Interviewer: The target is PhoU, a bacterial accessory protein of the phosphate-specific transport system.

Its sequence is: MPSHLERQIERLKNEVIRLGTRAEESVQKSLRAMENRDMALAEQVIAEDRLIDELEMDLEEECLKLLALYQPVATDLRYIVSVLKINSDLENIGDQAKKIGRRVLSLCNQPAHGQVFERTKLIERASWSVKHCLDAMFNLDAELARKVIDAEAQVDELSEELAAQIQETLSRAPKHIGSLLDELSICSHLEQIGDYTKKIAEDVVYMSEAKIIRHGGIHVPKHH

The starting minibinder, 84 residues long, is: SEKKLIRKSYLDFVVAKLRTEYYTFMAARAANAGDGGDEEEAEEEEKAVKASLVSQLAAAISLTYRAKRTGDVSEVIYAASQLL

The predicted pose of the binder on its target:
Amino acid sequence: MPSHLERQIERLKNEVIRLGTRAEESVQKSLRAMENRDMALAEQVIAEDRLIDELEMDLEEECLKLLALYQPVATDLRYIVSVLKINSDLENIGDQAKKIGRRVLSLCNQPAHGQVFERTKLIERASWSVKHCLDAMFNLDAELARKVIDAEAQVDELSEELAAQIQETLSRAPKHIGSLLDELSICSHLEQIGDYTKKIAEDVVYMSEAKIIRHGGIHVPKHH
Amino acid sequence: SEKKLIRKSYLDFVVAKLRTEYYTFMAARAANAGDGGDEEEAEEEEKAVKASLVSQLAAAISLTYRAKRTGDVSEVIYAASQLL
Repeated sequence: MPSHLERQIERLKNEVIRLGTRAEESVQKSLRAMENRDMALAEQVIAEDRLIDELEMDLEEECLKLLALYQPVATDLRYIVSVLKINSDLENIGDQAKKIGRRVLSLCNQPAHGQVFERTKLIERASWSVKHCLDAMFNLDAELARKVIDAEAQVDELSEELAAQIQETLSRAPKHIGSLLDELSICSHLEQIGDYTKKIAEDVVYMSEAKIIRHGGIHVPKHH
Repeated sequence: SEKKLIRKSYLDFVVAKLRTEYYTFMAARAANAGDGGDEEEAEEEEKAVKASLVSQLAAAISLTYRAKRTGDVSEVIYAASQLL
């Protein structure tokens, strides 16, 4: 039978998954609000960030209680510390989705700039990274986590290409600076989401390597 | 990385600062619209403000791109310090 601490760790895992699911939903809603210029959906994303903040605070407190109560060592300590980091990164992902929602509201209150920017791949790669960092976390799948880590470079490159397109457009059409600054902010928020998914994936690798070491394999991981 | 965070934080700060400057300018212009000012002069001023903001943004983007290419964030750190 699992120990009392093992049961509490399983509960933490379920709570992290719940928070991660809400953060992913927030990102998807923010992207849909952006694509459809949906003010009501953008307002919903902004308002629902309070729920993510509350879940993050509750989960943090639970982690700290377990550390104080059980004083775990080795694998259990690494897991609970990793949950604290992942908890913070998930809240930051939700915060970026809220910021996208705010930029969508700002864009809706301005004349359409009429410019077409190629951002389909950036959106697809950021969305892929959010989903798969969570799947890797849920399954403790280091191989998938490494793919998410490697994918961050693509998100970074695509965001730079989009920023260059927007800046070039501003040079030709400075009358649209208000809306194009909002577009630049959205680009930055998507790139930051990619960054946080990499951080989560790095923590998944960290947790997985602790498990490998504990079970008799000695492998010195190379950290970036 | 730390260097990437520095570059991103600087660019995000510049974008936010320029957005605030633009919004402040447009709000002041709207508040003054009923005072009988020269509309042609106001349009010329707005064009000049927008061109200045675009130039500042282009400089900031170029700086962060150069810092990424070279791996040296010294100019970004200096530029950020001048905004305080």

Where is the site?

Designer: It lies mostly on PhoU's helices, between Glu152 and Asp195, and includes a loop and nearby Arg103. Every structure and change in binding described here is computed rather than measured.

Interviewer: Each round tests a swap against the reference, the best design so far. What happens with Arg19 to Asp, in the binder's first helix?

Designer: Predicted affinity decreases sharply. Arg19 hydrogen-bonds to the target's Ser185 and lies against its Arg103, despite their like charges. Aspartate might seem a better partner for Arg103, but the model finds no reliable placement for this variant.

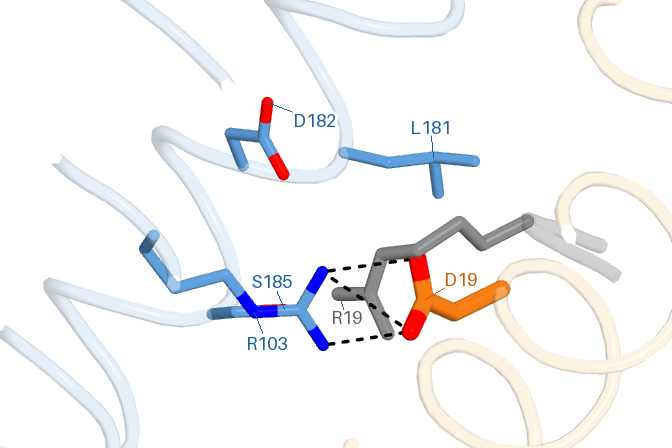
Arg19 to Asp, with the old side chain gray, the new one orange, and target residues Arg103, Leu181, Asp182 and Ser185 blue. Here and below, any dashes link polar atoms that lie close in one sampled model; the text counts only contacts that most of the models share.

Interviewer: And Leu53 to Pro, in the second helix?

Designer: Computed binding goes far down. Leu53 rests against the target's Ile177, and with proline the complex becomes uncertain. Losing that hydrophobic contact probably hurts, and proline may also distort the helix.

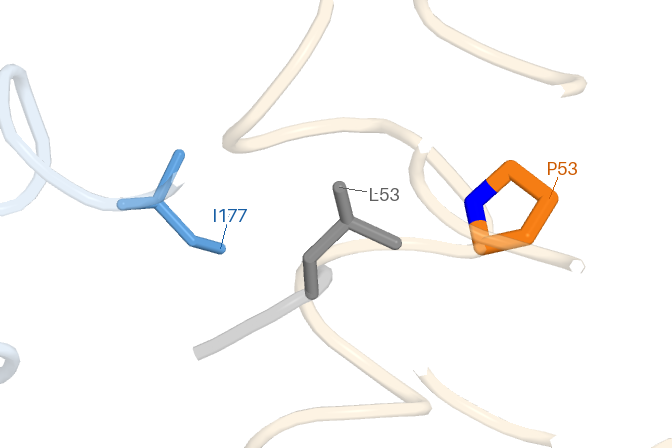
Leu53 to Pro, overlaid on the reference's pose beside target Ile177.

Interviewer: What about Lys4 to His, early in the first helix?

Designer: That is predicted to diminish binding. Lys4 forms salt bridges with PhoU's Glu152, Asp156, Glu191 and Asp195, whereas the variant has no dependable pose. A shorter, mostly neutral histidine presumably suits this acidic cluster less well.

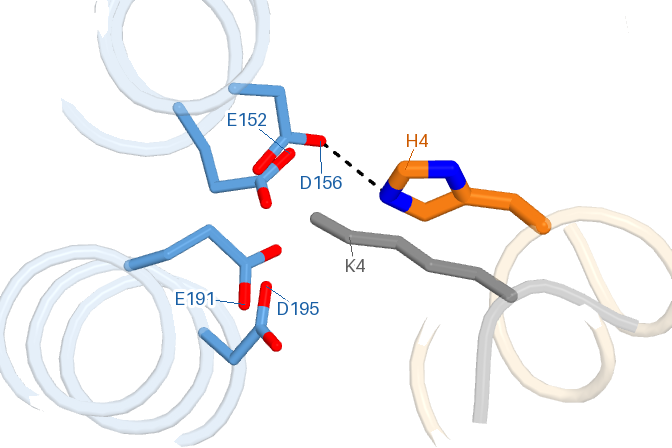
Lys4 to His, with target Glu152, Asp156, Glu191 and Asp195.

Interviewer: How does Arg19 to Ile fare?

Designer: Predicted affinity is about unchanged, so the reference stays. Isoleucine gives up the Ser185 hydrogen bond but packs against the target's Arg103 and Leu181. Binder residues Val15, Leu18 and Tyr23 gain contacts, while Leu53 loses its own. The new packing may offset the losses.

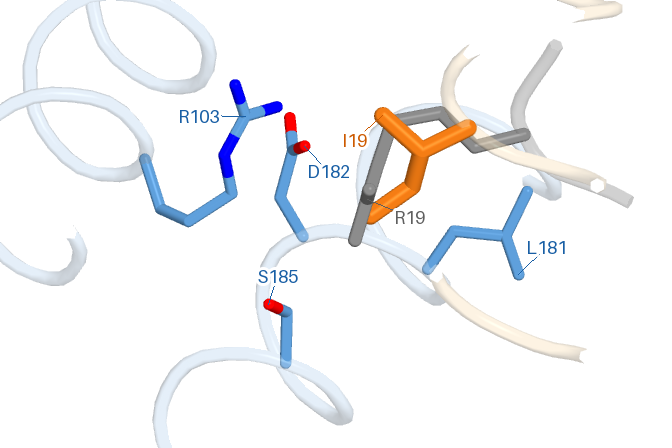
Arg19 to Ile, with target Arg103, Leu181, Asp182 and Ser185.

Interviewer: And Tyr23 to His, a turn further along?

Designer: Computed binding goes up greatly, and this becomes the reference. Neither side chain touches PhoU steadily, so direct contacts don't explain it. The binder's Arg19 gains a hydrogen bond to the backbone of target Leu181, which may contribute.

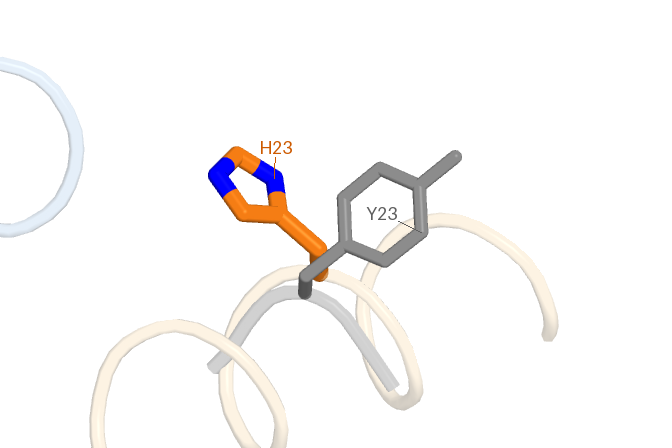
Tyr23 to His, with no target residue near enough to draw.

Interviewer: With His23 in place, what does Arg19 to Tyr do?

Designer: The design is much less likely to bind, by the model. Here arginine hydrogen-bonds to PhoU's Leu181 and Ser185 and forms a salt bridge with its Asp182. Tyrosine leaves the pose unresolved. Since isoleucine is tolerated in the starting design, fit may matter as much as charge, with a ring too bulky and aspartate unwelcome near Asp182.

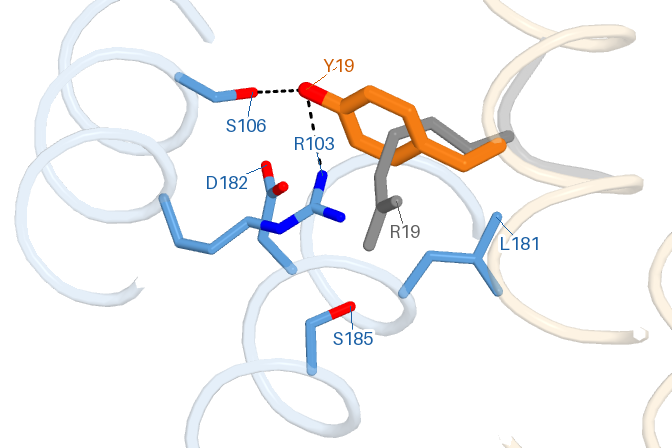
Arg19 to Tyr, with target Arg103, Ser106, Leu181, Asp182 and Ser185.

Interviewer: What about Asp12 to Ser, also in the first helix?

Designer: Predicted affinity decreases steeply. Asp12 hydrogen-bonds to the target's Ser188 and Gln192, which serine only grazes, probably for lack of reach. Some packing appears elsewhere, but other contacts go, including the salt bridge from Lys4 to target Glu191.

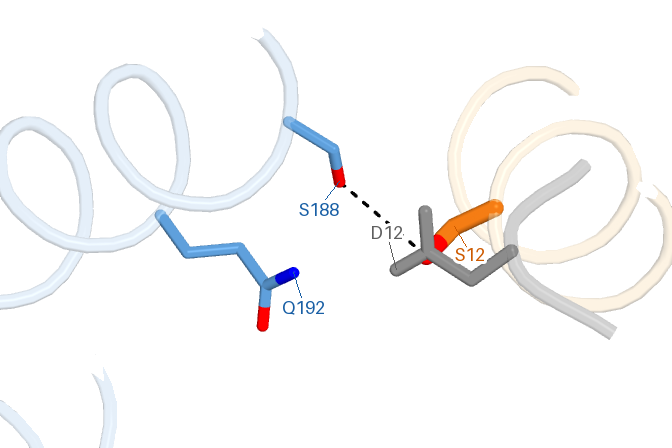
Asp12 to Ser, with target Ser188 and Gln192.

Interviewer: And Leu53 to Asn?

Designer: It is predicted to diminish binding severely. Leucine's contact with target Ile177 gives way to a complex the model cannot settle. As with proline, the likely problem is losing a large hydrophobic side chain.

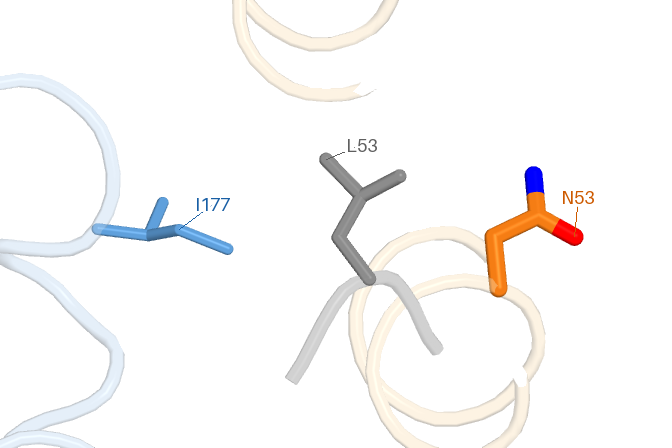
Leu53 to Asn, overlaid on the reference's pose beside target Ile177.

Interviewer: What comes of Tyr22 to Ser, in the first helix?

Designer: Computed binding goes down a long way. The ring covers PhoU's Ile177 and Gly178, while serine just brushes Ile177. Glycine has no side chain, so it plausibly leaves room that a broad ring can fill.

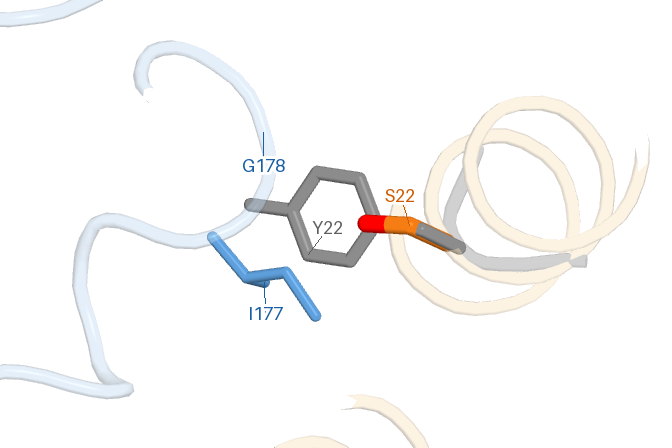
Tyr22 to Ser, with target Ile177 and Gly178.

Interviewer: And Val15 to Ala, on the same helix?

Designer: The model makes binding far less likely. Valine only skims the target's Leu181, Leu184 and Ser185, yet the alanine variant cannot be placed with confidence. Such light contacts hardly explain the size of the loss, though valine's bulk may support neighbouring packing.

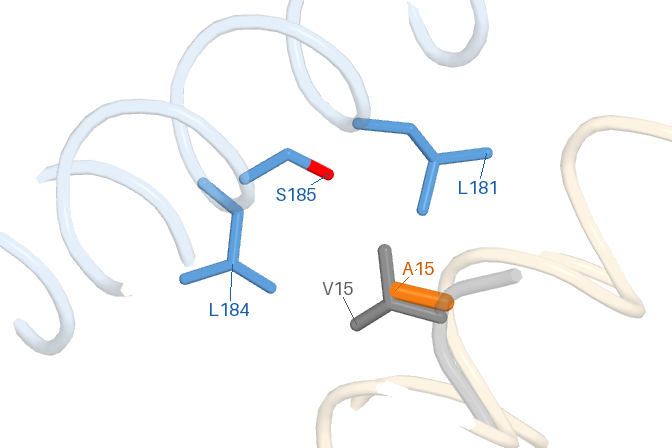
Val15 to Ala, with target Leu181, Leu184 and Ser185.

Interviewer: How about Lys8 to Arg, nearer that helix's start?

Designer: Predicted affinity increases, and Arg8 joins His23 in the reference. Going into this round, lysine packs against target Glu191 without the salt bridges it has in the starting design. Arginine bridges to Glu191 and Asp195 and packs against Glu191 and Gln192. Its broader charged group may span those acids more easily.

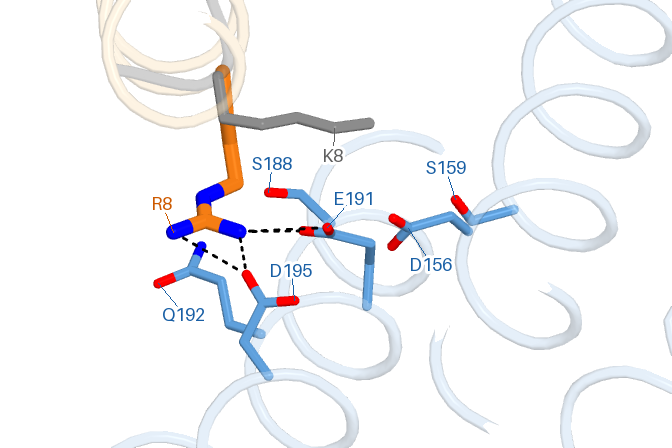
Lys8 to Arg, with target residues including Glu191, Gln192 and Asp195.

Interviewer: What does Val54 to Ala do in the second helix?

Designer: It is predicted to boost binding and is carried forward. Alanine keeps valine's contacts with PhoU's Leu170 and Pro174 but drops Ile177. The binder's Leu57 now reaches Leu170 and Ile177, and its Leu11 reaches Leu184, although Lys4 and Arg8 lose some packing. A smaller residue may let the helices sit more snugly.

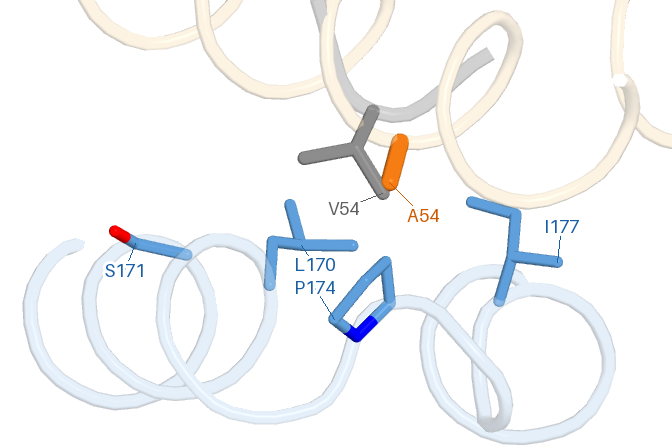
Val54 to Ala, with target Leu170, Ser171, Pro174 and Ile177.

Interviewer: And Ala58 to His, one turn on?

Designer: Computed binding stays about level, so alanine remains. The backbone hydrogen bond to target Gln167 persists. Histidine adds packing there and a hydrogen bond to Ser171, with no evident benefit.

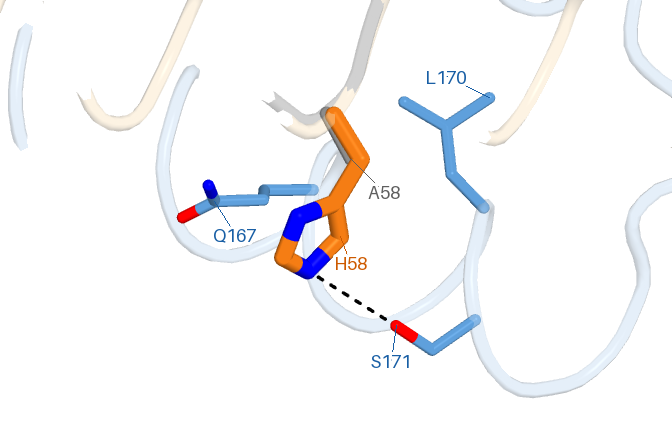
Ala58 to His, with target Gln167, Leu170 and Ser171.

Interviewer: What about Val15 to Thr?

Designer: Predicted affinity holds roughly steady, and valine stays. In this reference it touches PhoU's Leu184, whereas threonine touches Leu181. The binder's Leu18 loses Leu181, and its Ala58 gains Leu170. Threonine shares the branched shape that alanine lacks, suggesting that shape matters here.

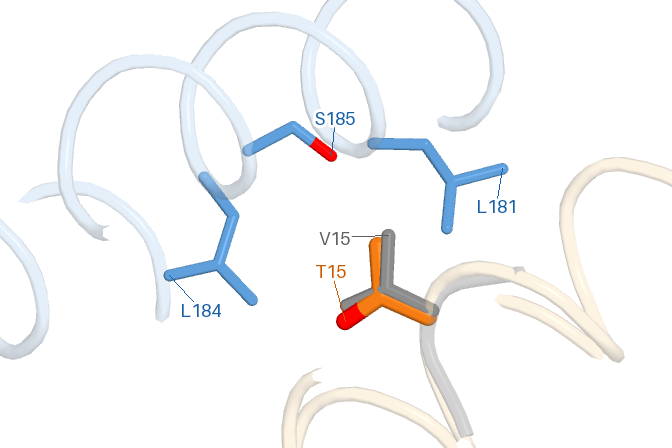
Val15 to Thr, with target Leu181, Leu184 and Ser185.

Interviewer: And Lys68 to Glu, further along the second helix?

Designer: Computed binding goes down. Lysine forms salt bridges with the target's Asp156 and Glu160. Glutamate makes no lasting contact, probably because those acids repel it.

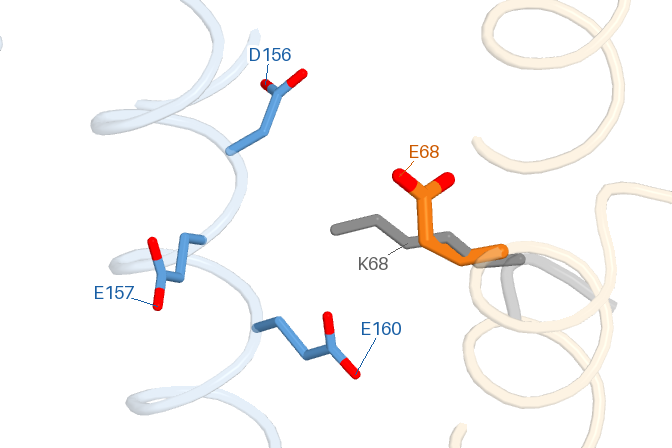
Lys68 to Glu, with target Asp156, Glu157 and Glu160.

Interviewer: How does Ala58 to Met compare?

Designer: It is about as likely to bind, by the model, and is not kept. Methionine retains the backbone hydrogen bond and adds packing against PhoU's Gln167, Leu170 and Ser171. As with histidine, extra contact need not raise predicted affinity.

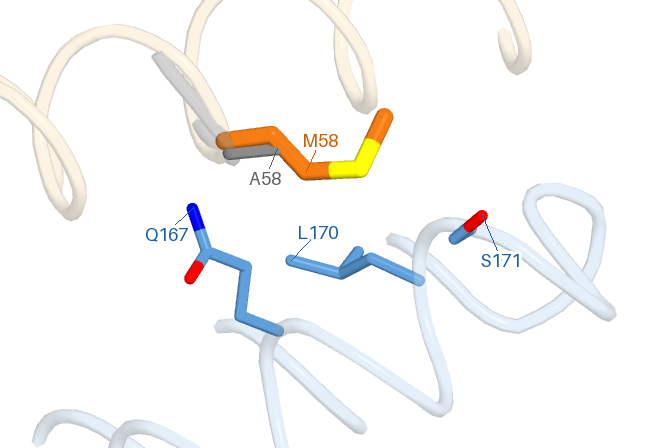
Ala58 to Met, with target Gln167, Leu170 and Ser171.

Interviewer: Which design ranks highest overall?

Designer: The one combining Tyr23 to His, Lys8 to Arg and Val54 to Ala. Its predicted binding is far above the start's, and its interface is modelled with confidence.

Its sequence is: SEKKLIRRSYLDFVVAKLRTEYHTFMAARAANAGDGGDEEEAEEEEKAVKASLASQLAAAISLTYRAKRTGDVSEVIYAASQLL

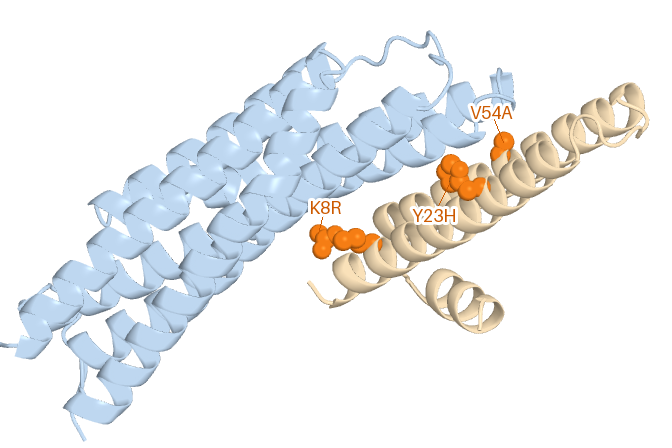
The final complex, with PhoU pale blue, the binder pale orange, and the changed side chains Arg8, His23 and Ala54 as orange spheres.

Interviewer: So what does this target want from a binder?

Designer: The predictions favor positive side chains at binder positions 4, 8 and 68, facing PhoU's acids, with arginine preferred at 8. They favor Asp12 for hydrogen bonds to target Ser188 and Gln192, and arginine at 19, where isoleucine does about as well in the starting design.

Against the target's hydrophobic patch of Leu170, Ile177, Leu181 and Leu184, they favor a ring at 22, leucine at 53, a branched residue at 15 and a small one at 54, with Leu57 spanning the patch. Histidine at 23 seems to help indirectly, while enlarging 58 gains nothing clear.

They argue against acids at 19 or 68, tyrosine at 19, histidine at 4, proline or asparagine at 53, and shrinking the side chains at 12, 15 or 22.